# Self-Study: Fitting an Antibody Fv to a LytTR-Family Regulator

Target, a LytTR family transcriptional regulator from Neolewinella (possibly one domain of it): MAFQSGQLTITSDPRSPDPRRDRIYVHYKKRMTRIMTSEIRYVEANRAYCHLVTTDGREFTLSLSLGALERQLPQGNIIRIHRSYLANVLHIDGIGDKALRTGKKTLPLSRNCREELFRRIRVIGKG

Starting antibody Fv, heavy chain then light chain: VH: DVQLQESGPSLVKPSQTLSLTCSVTGDSIIDHYWSWIRKFPGNRLEYMGYVSNRGNTDYNPSLKSRISITRDTSKNQYYLDLNSVTTEDTATYYCANLTREYWGQGTLVTVSA VL: DIVLTQSPATLSVTPGNSVSLSCRASQSIDEFLHWYQQKSHESPRLLIKYASTLESGIPSRFRGRGRGTRFRLSINSVETEDFGMYFCQQSLDDPSTFGGGTKLEIK

Predicted structure:
Amino acid sequence: MAFQSGQLTITSDPRSPDPRRDRIYVHYKKRMTRIMTSEIRYVEANRAYCHLVTTDGREFTLSLSLGALERQLPQGNIIRIHRSYLANVLHIDGIGDKALRTGKKTLPLSRNCREELFRRIRVIGKG
Amino acid sequence: DVQLQESGPSLVKPSQTLSLTCSVTGDSIIDHYWSWIRKFPGNRLEYMGYVSNRGNTDYNPSLKSRISITRDTSKNQYYLDLNSVTTEDTATYYCANLTREYWGQGTLVTVSA
Amino acid sequence: DIVLTQSPATLSVTPGNSVSLSCRASQSIDEFLHWYQQKSHESPRLLIKYASTLESGIPSRFRGRGRGTRFRLSINSVETEDFGMYFCQQSLDDPSTFGGGTKLEIK
């Protein structure tokens, strides 16, 4: 199918890659390192810093609070799930009553965060 | 250095509202979860609830509708209001950030006629 | 609510000896169990997070283990500054809850 009837002139495709939305740059080991947002599995708060864990198991220690990181992340699939965790919805493999699973990791899911999580996923009804 | 300091009355009469302030210095409260915990005579700890970095709250059901936790980001303070107190609410009250492990010194509040 | 049951309620020990404290959860909390110490007139101090991870600045004589419903805190060669209250706390379910505590006292 080359074209549909009713074509319009489109100057840009809003779905084109946007480097301000699909990646972040973090200060790590004296250099700025790129992390694709799709590669982020979860982030764990640890006192004054955060541990960002990627899908391939790399870990980055970031010197900022989880809330500060949350504000600076591009809008997208990385959401707050608990006072101590952000998770990437793309990599959630299971959702239980009080916890979720991402790969081999189990993370707590606070009840205040459940509503936002469920707004971002499609759940097949019992019918 | 981050410091948390509870303030408020040390004596409250039954049926009144217990109101406490947590003043935070050395960091902004806007990006964090902020909790209240209390310790009863006899050394039992009770988690009371929190206000989140987005202003949402979650409360211990044992406190039901008696509790309110609020914040004022412009003053860098957050608050506890506990309505309709009884002598069983006598405790040392702590404000805390349980993610970064900052605790206030605690303030003893006695509920007595 | 998840109930945490600590035992024993009181544990008397001579400095230099080792002790073990128990915390049992009413349902599985996976690894989301933390241990706090509270000395008289002080705020609680985190010792162990996520069942077994030693908090920065805490002496290595403290060790946590467990998963699911049964957890233990061990103190090798108890020192005089270790006497006080010990609480477990779960962070899986809302509301978060504390155990009833174990008092560690000098024998």

## The site and the starting contacts

LytTR domains are known as DNA-binding modules of bacterial regulators. Every structure and effect below is computed, resting on how a structure prediction model scores the interface; nothing is measured. Residues are numbered sequentially along each chain.

The target surface is rich in positive charge: R47, R71, R83, K98, K105 and R111 all lie within it. In the starting model, acids answer many of them. Heavy D31 pairs with R71, heavy D58 with R111, light E31 with K105, light E55 with R47 and light D93 with K98. Heavy R54 reverses the pattern, pairing with the target's acidic E70. Light F32 covers a greasier patch at T106, L107 and P108.

In each question, the baseline is the best design so far.

## Light K49R/Y50W

Q: Light K49 hydrogen-bonds to target N46, and its neighbor light Y50 hydrogen-bonds to target Y85. How does a candidate with arginine at 49 and tryptophan at 50 fare?

A: Predicted affinity decreases sharply, and the baseline stays. The model settles on no reliable pose, so no new contacts can be read. Tryptophan is bulkier than tyrosine and lacks its hydroxyl, which may hurt, but the two replacements are not separated.

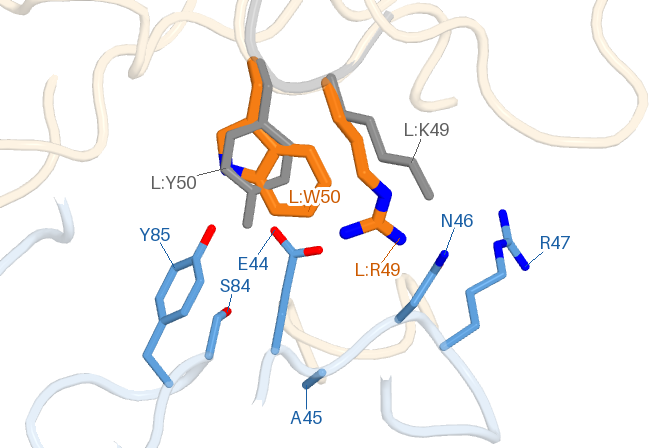
Light K49R/Y50W near target N46 and Y85, laid onto the earlier design's pose, with old side chains gray, new ones orange and target residues blue. Throughout, dashed lines are the polar contacts of just the one model drawn; some don't hold up in repeat predictions, and the text doesn't count them.

## Heavy H32E

Q: Heavy H32, in CDR-H1, only grazes target S65. What does glutamate do there?

A: This candidate is a better predicted binder, and E32 joins the baseline. The contacts don't explain it: E32 still only grazes S65, while heavy D58 loses packing on R111 and heavy Y59 loses a backbone hydrogen bond to it. An added negative charge may suit this positively charged surface in general.

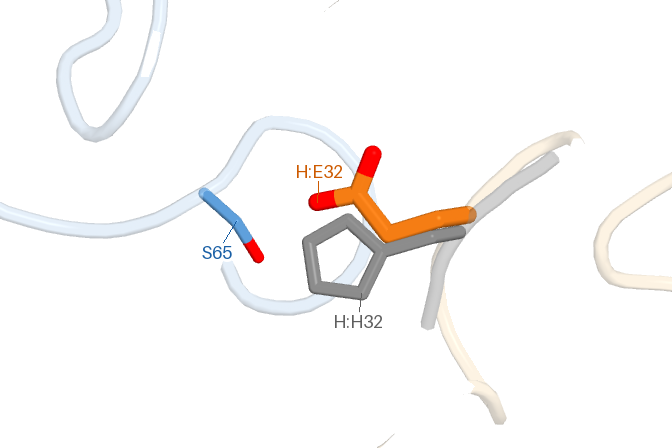
Heavy H32E beside target S65.

## Heavy Y50T/D58W

Q: Two CDR-H2 residues change together. Heavy Y50 hydrogen-bonds to target N112, and heavy D58 forms a salt bridge with target R111. What follows from threonine at 50 and tryptophan at 58?

A: The candidate scores far below the baseline, which is kept. No dependable pose emerges. Tryptophan carries no charge to pair with R111, a plausible part of the loss, though this pair alone cannot say which replacement matters more.

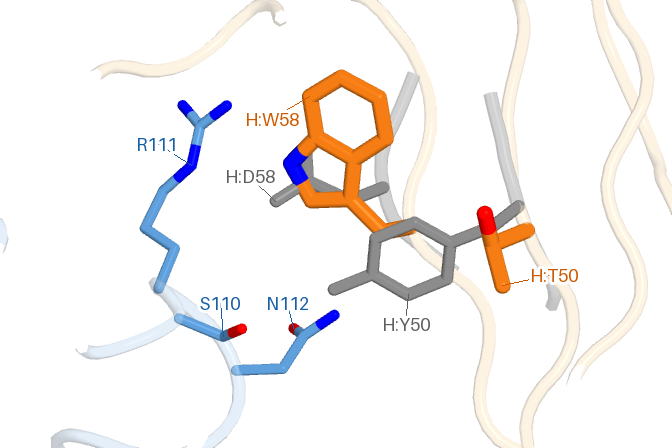
Heavy Y50T/D58W near target R111 and N112, laid onto the earlier design's pose.

## Heavy L98F/Light L92F

Q: Heavy L98 lightly touches target R83, and light L92 packs on target K98 and P108. Does a phenylalanine at each position change the prediction?

A: Hardly: the candidate scores level with the baseline, which stands. Heavy F98 now packs on R83, and light F92 trades K98 and P108 for A99. Heavy T99 also gains contacts with A45, R47 and R83. Gains and losses may simply offset, since both positions remain hydrophobic.

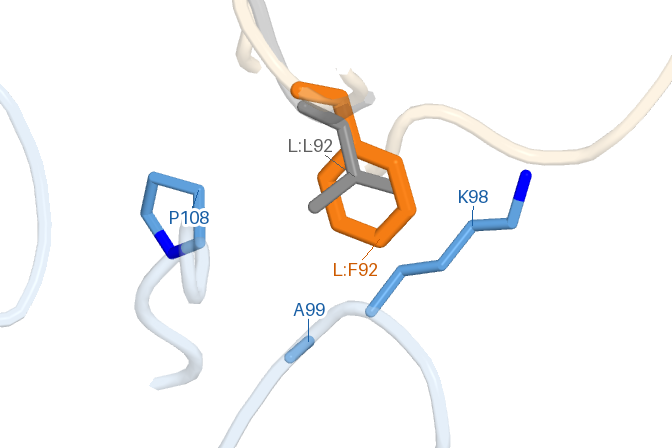
Light L92F near target K98, A99 and P108.

## Heavy Y50T/Light S91R

Q: Heavy Y50T returns, now beside light S91R. Heavy Y50 hydrogen-bonds to target N112; light S91 uses its backbone to bond to target H82. What is the effect?

A: The pair is predicted to be harmless, with no real gain, so the baseline is unchanged. Light R91 keeps the backbone bond to H82, which doesn't depend on the side chain. Heavy T50 bonds to R83 instead of N112, and heavy E32 gains a bond to S65, while the D58–R111 salt bridge disappears. New polar contacts may make up for lost ones. Y50T is tolerated in this pairing, which shifts suspicion for the earlier drop toward D58W without proving it.

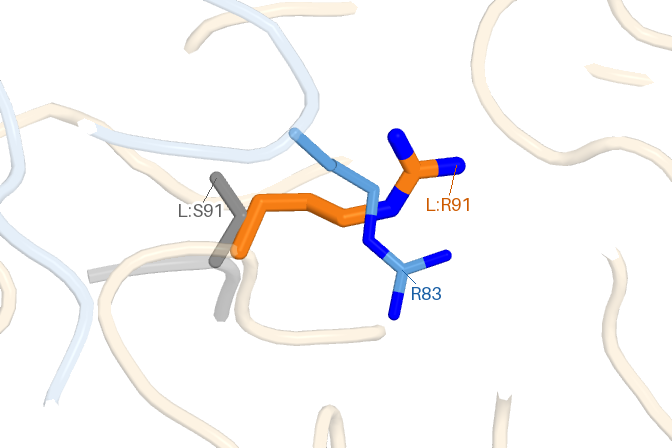
Light S91R and target R83.

## Heavy R100M/Light E55I

Q: Both old residues meet target R47: heavy R100 packs on it and on A48, while light E55 forms a salt bridge with it. What if they become methionine and isoleucine?

A: The candidate is a much poorer predicted binder, and the baseline holds. The model offers no trustworthy pose. Isoleucine cannot pair with the positive R47, so losing that salt bridge is a likely contributor; the share due to R100M is unknown.

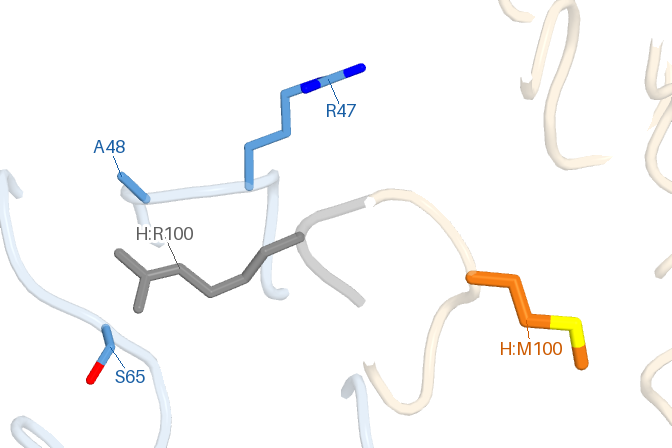
Heavy R100M near target R47 and A48, laid onto the earlier design's pose.

## Light Y50F

Q: Light Y50 hydrogen-bonds to target Y85 and packs on it. Phenylalanine keeps the ring but drops the hydroxyl. Does that matter?

A: By the model, yes: this candidate is less likely to bind, and the baseline keeps Y50. F50 only skims E44 and Y85. As a single replacement, it points to the hydroxyl, whose hydrogen bond is gone, as the probable cause.

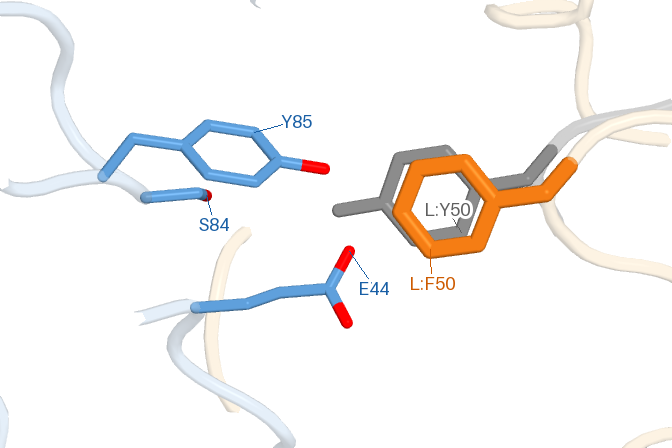
Light Y50F near target E44 and Y85.

## Heavy D31S/Light F32I

Q: Heavy D31 forms a salt bridge with target R71 and packs on G67. Light F32 packs on target Y85, T106, L107 and P108. How do serine and isoleucine do in their places?

A: They are predicted to be strongly harmful together, so neither is adopted. No firm pose is found. Serine has no charge for R71, and isoleucine has no aromatic ring for the greasy patch; either loss could contribute.

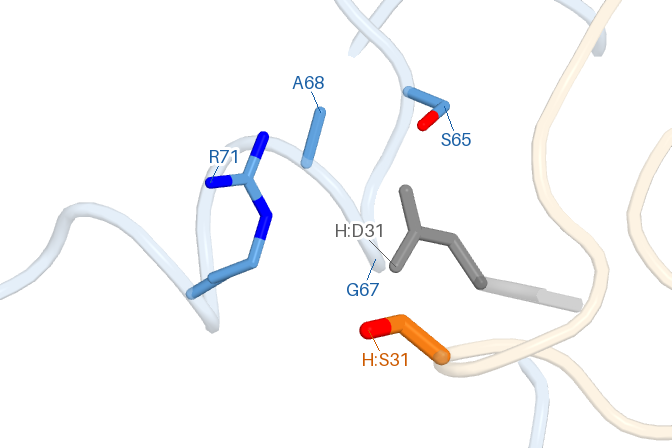
Heavy D31S near target G67 and R71.

## Heavy T99I/Light S96N

Q: Heavy T99, in CDR-H3, hydrogen-bonds to target R83. Light S96 has no steady target contact. What do isoleucine and asparagine bring?

A: Predicted affinity increases, and both replacements enter the baseline. Heavy I99 packs on R83 and shares a backbone hydrogen bond with R47, while light N96 hydrogen-bonds to R83. Asparagine's longer polar side chain may reach what serine doesn't, but credit belongs to the pair.

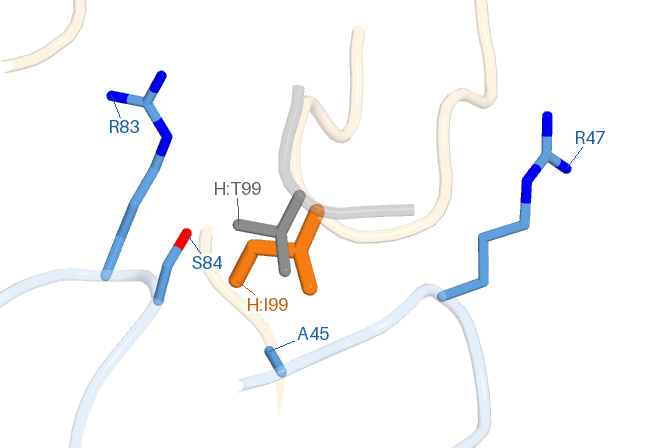
Heavy T99I near target R47 and R83.

## Heavy Y59D/I99W

Q: Heavy Y59 bonds to target R111 through its backbone, and heavy I99 packs on target R83. What happens with aspartate at 59 and tryptophan at 99?

A: The candidate falls far below the baseline, which remains. Its pose is too uncertain to yield contacts. Tryptophan is much larger than isoleucine and may not fit, but Y59D could equally be involved.

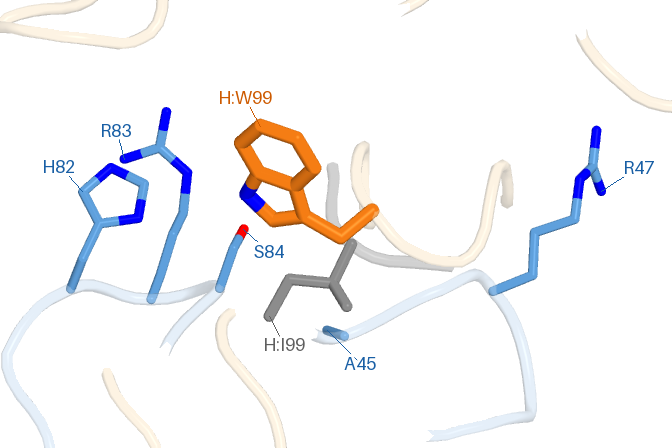
Heavy I99W near target R47 and R83.

## Heavy T57D/I99L

Q: Heavy T57 merely brushes target N112, while heavy I99 packs on target R83 and bonds to R47 backbone to backbone. Can aspartate and leucine replace them?

A: The model rates this candidate a poorer binder, and the baseline is retained. Heavy L99 actually packs on more residues, A45, R83 and S84, and keeps its bond to R47. However, heavy L98 loses its packing on R83 and heavy R100 its backbone bond to R47. Those losses may outweigh the gain, though T57D isn't ruled out.

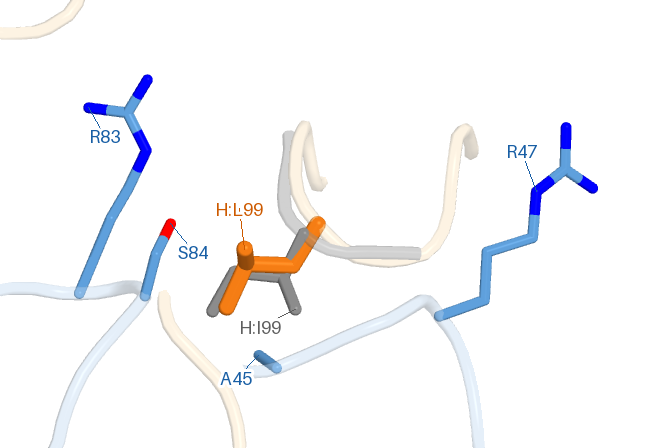
Heavy I99L near target A45, R83 and S84.

## Heavy R54K

Q: Heavy R54 forms a salt bridge with target E70. Does lysine serve as well?

A: Predicted affinity is essentially unchanged, and R54 stays in the baseline. K54 keeps the salt bridge, which probably explains the tolerance: both side chains are positive. A few contacts to R111 and S110 fade elsewhere without visible cost.

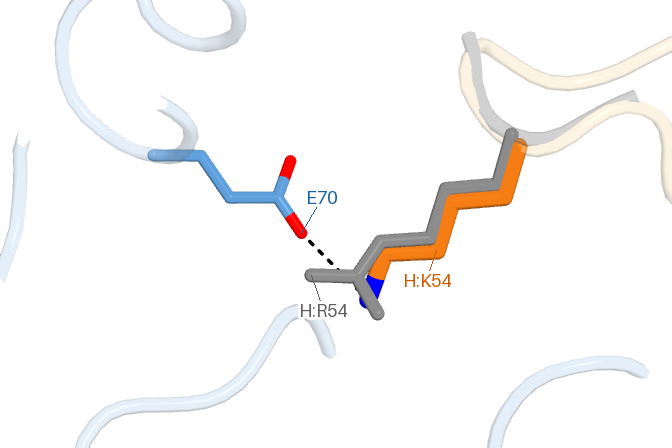
Heavy R54K and target E70.

## Light Y50F on the newer baseline

Q: With heavy I99 and light N96 in place, light Y50 is modelled packing on target E44. Is its hydroxyl still worth having?

A: Apparently so: the candidate again scores below the baseline, and Y50 remains. F50 only grazes E44 and Y85, and light D94 loses packing on S110. Since only the hydroxyl is removed, its polarity likely still helps.

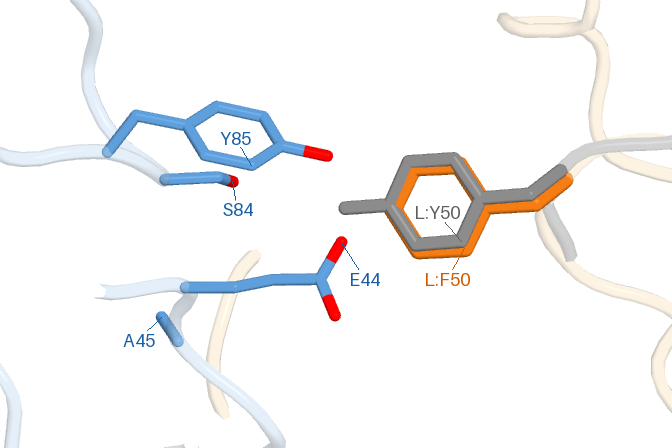
Light Y50F near target E44 and Y85.

## Light Y50H/D94L

Q: Light Y50 packs on target E44. Light D94 packs on target S110 and R111, and its side chain bonds to R111's backbone. What do histidine and leucine do here?

A: Predicted affinity drops steeply, and the baseline stands. H50 only skims E44 and Y85. L94 still packs on S110 and R111, but bonds to R111 through its own backbone. Losing D94's negative charge beside R111 may hurt, yet Y50H could share the blame.

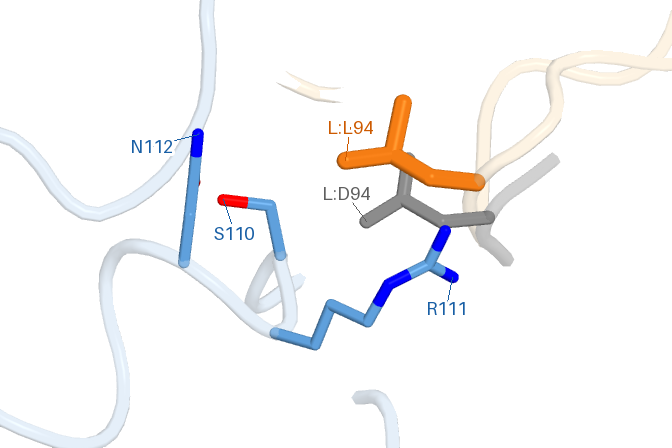
Light D94L near target S110 and R111.

## Heavy N56K/Light P95L

Q: Heavy N56 lightly touches target N112, and light P95 lightly touches target R111. What do lysine and leucine change?

A: The candidate is more likely to bind, by the model, and both replacements are carried forward. Heavy K56 now packs on N112, perhaps because its side chain is longer; light L95 makes no stronger contact than proline did. Heavy Y47 and light D94 gain bonds to R83, while some contacts to R80 and R111 are lost. The two effects are not separated.

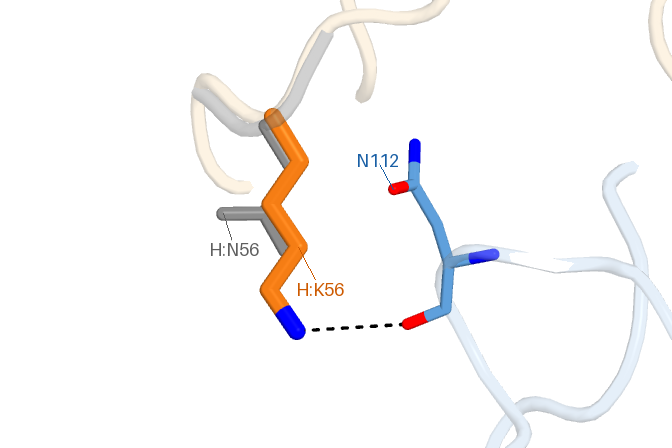
Heavy N56K and target N112.

## The final design

The overall best carries heavy H32E/N56K/T99I and light P95L/S96N, and is predicted to bind far better than the start.

Final antibody Fv, heavy chain then light chain: VH: DVQLQESGPSLVKPSQTLSLTCSVTGDSIIDEYWSWIRKFPGNRLEYMGYVSNRGKTDYNPSLKSRISITRDTSKNQYYLDLNSVTTEDTATYYCANLIREYWGQGTLVTVSA VL: DIVLTQSPATLSVTPGNSVSLSCRASQSIDEFLHWYQQKSHESPRLLIKYASTLESGIPSRFRGRGRGTRFRLSINSVETEDFGMYFCQQSLDDLNTFGGGTKLEIK

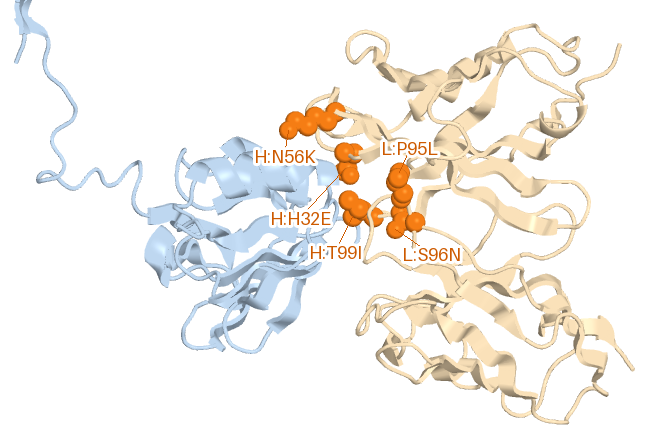
The whole final complex, target pale blue and binder pale orange, with side chains that differ from the start as orange spheres.

## What this target wants from a binder

The predictions favor acids facing the target's positive residues: heavy D31 toward R71, heavy D58 toward R111, and light E31, E55 and D93 toward K105, R47 and K98. Replacing D31, D58 or E55 with an uncharged residue accompanies a large predicted loss each time, though always alongside a second edit. Heavy 54 wants a positive side chain for E70, and arginine or lysine serves.

Light 50 gives the clearest lesson. Tyrosine is favored, and removing its hydroxyl alone lowers the prediction on two baselines. Light 32 appears to want an aromatic ring, and light 92 accepts leucine or phenylalanine. Heavy 99 does best as isoleucine among the residues tried, with tryptophan and leucine both appearing in poorer pairs. Asparagine at light 96 and lysine at heavy 56 look useful, each supported only in combination.

Glutamate at heavy 32 helps by itself, for reasons the contacts leave open. What to avoid, on these predictions, is giving up charge opposite an arginine, or assuming that more packing means better binding.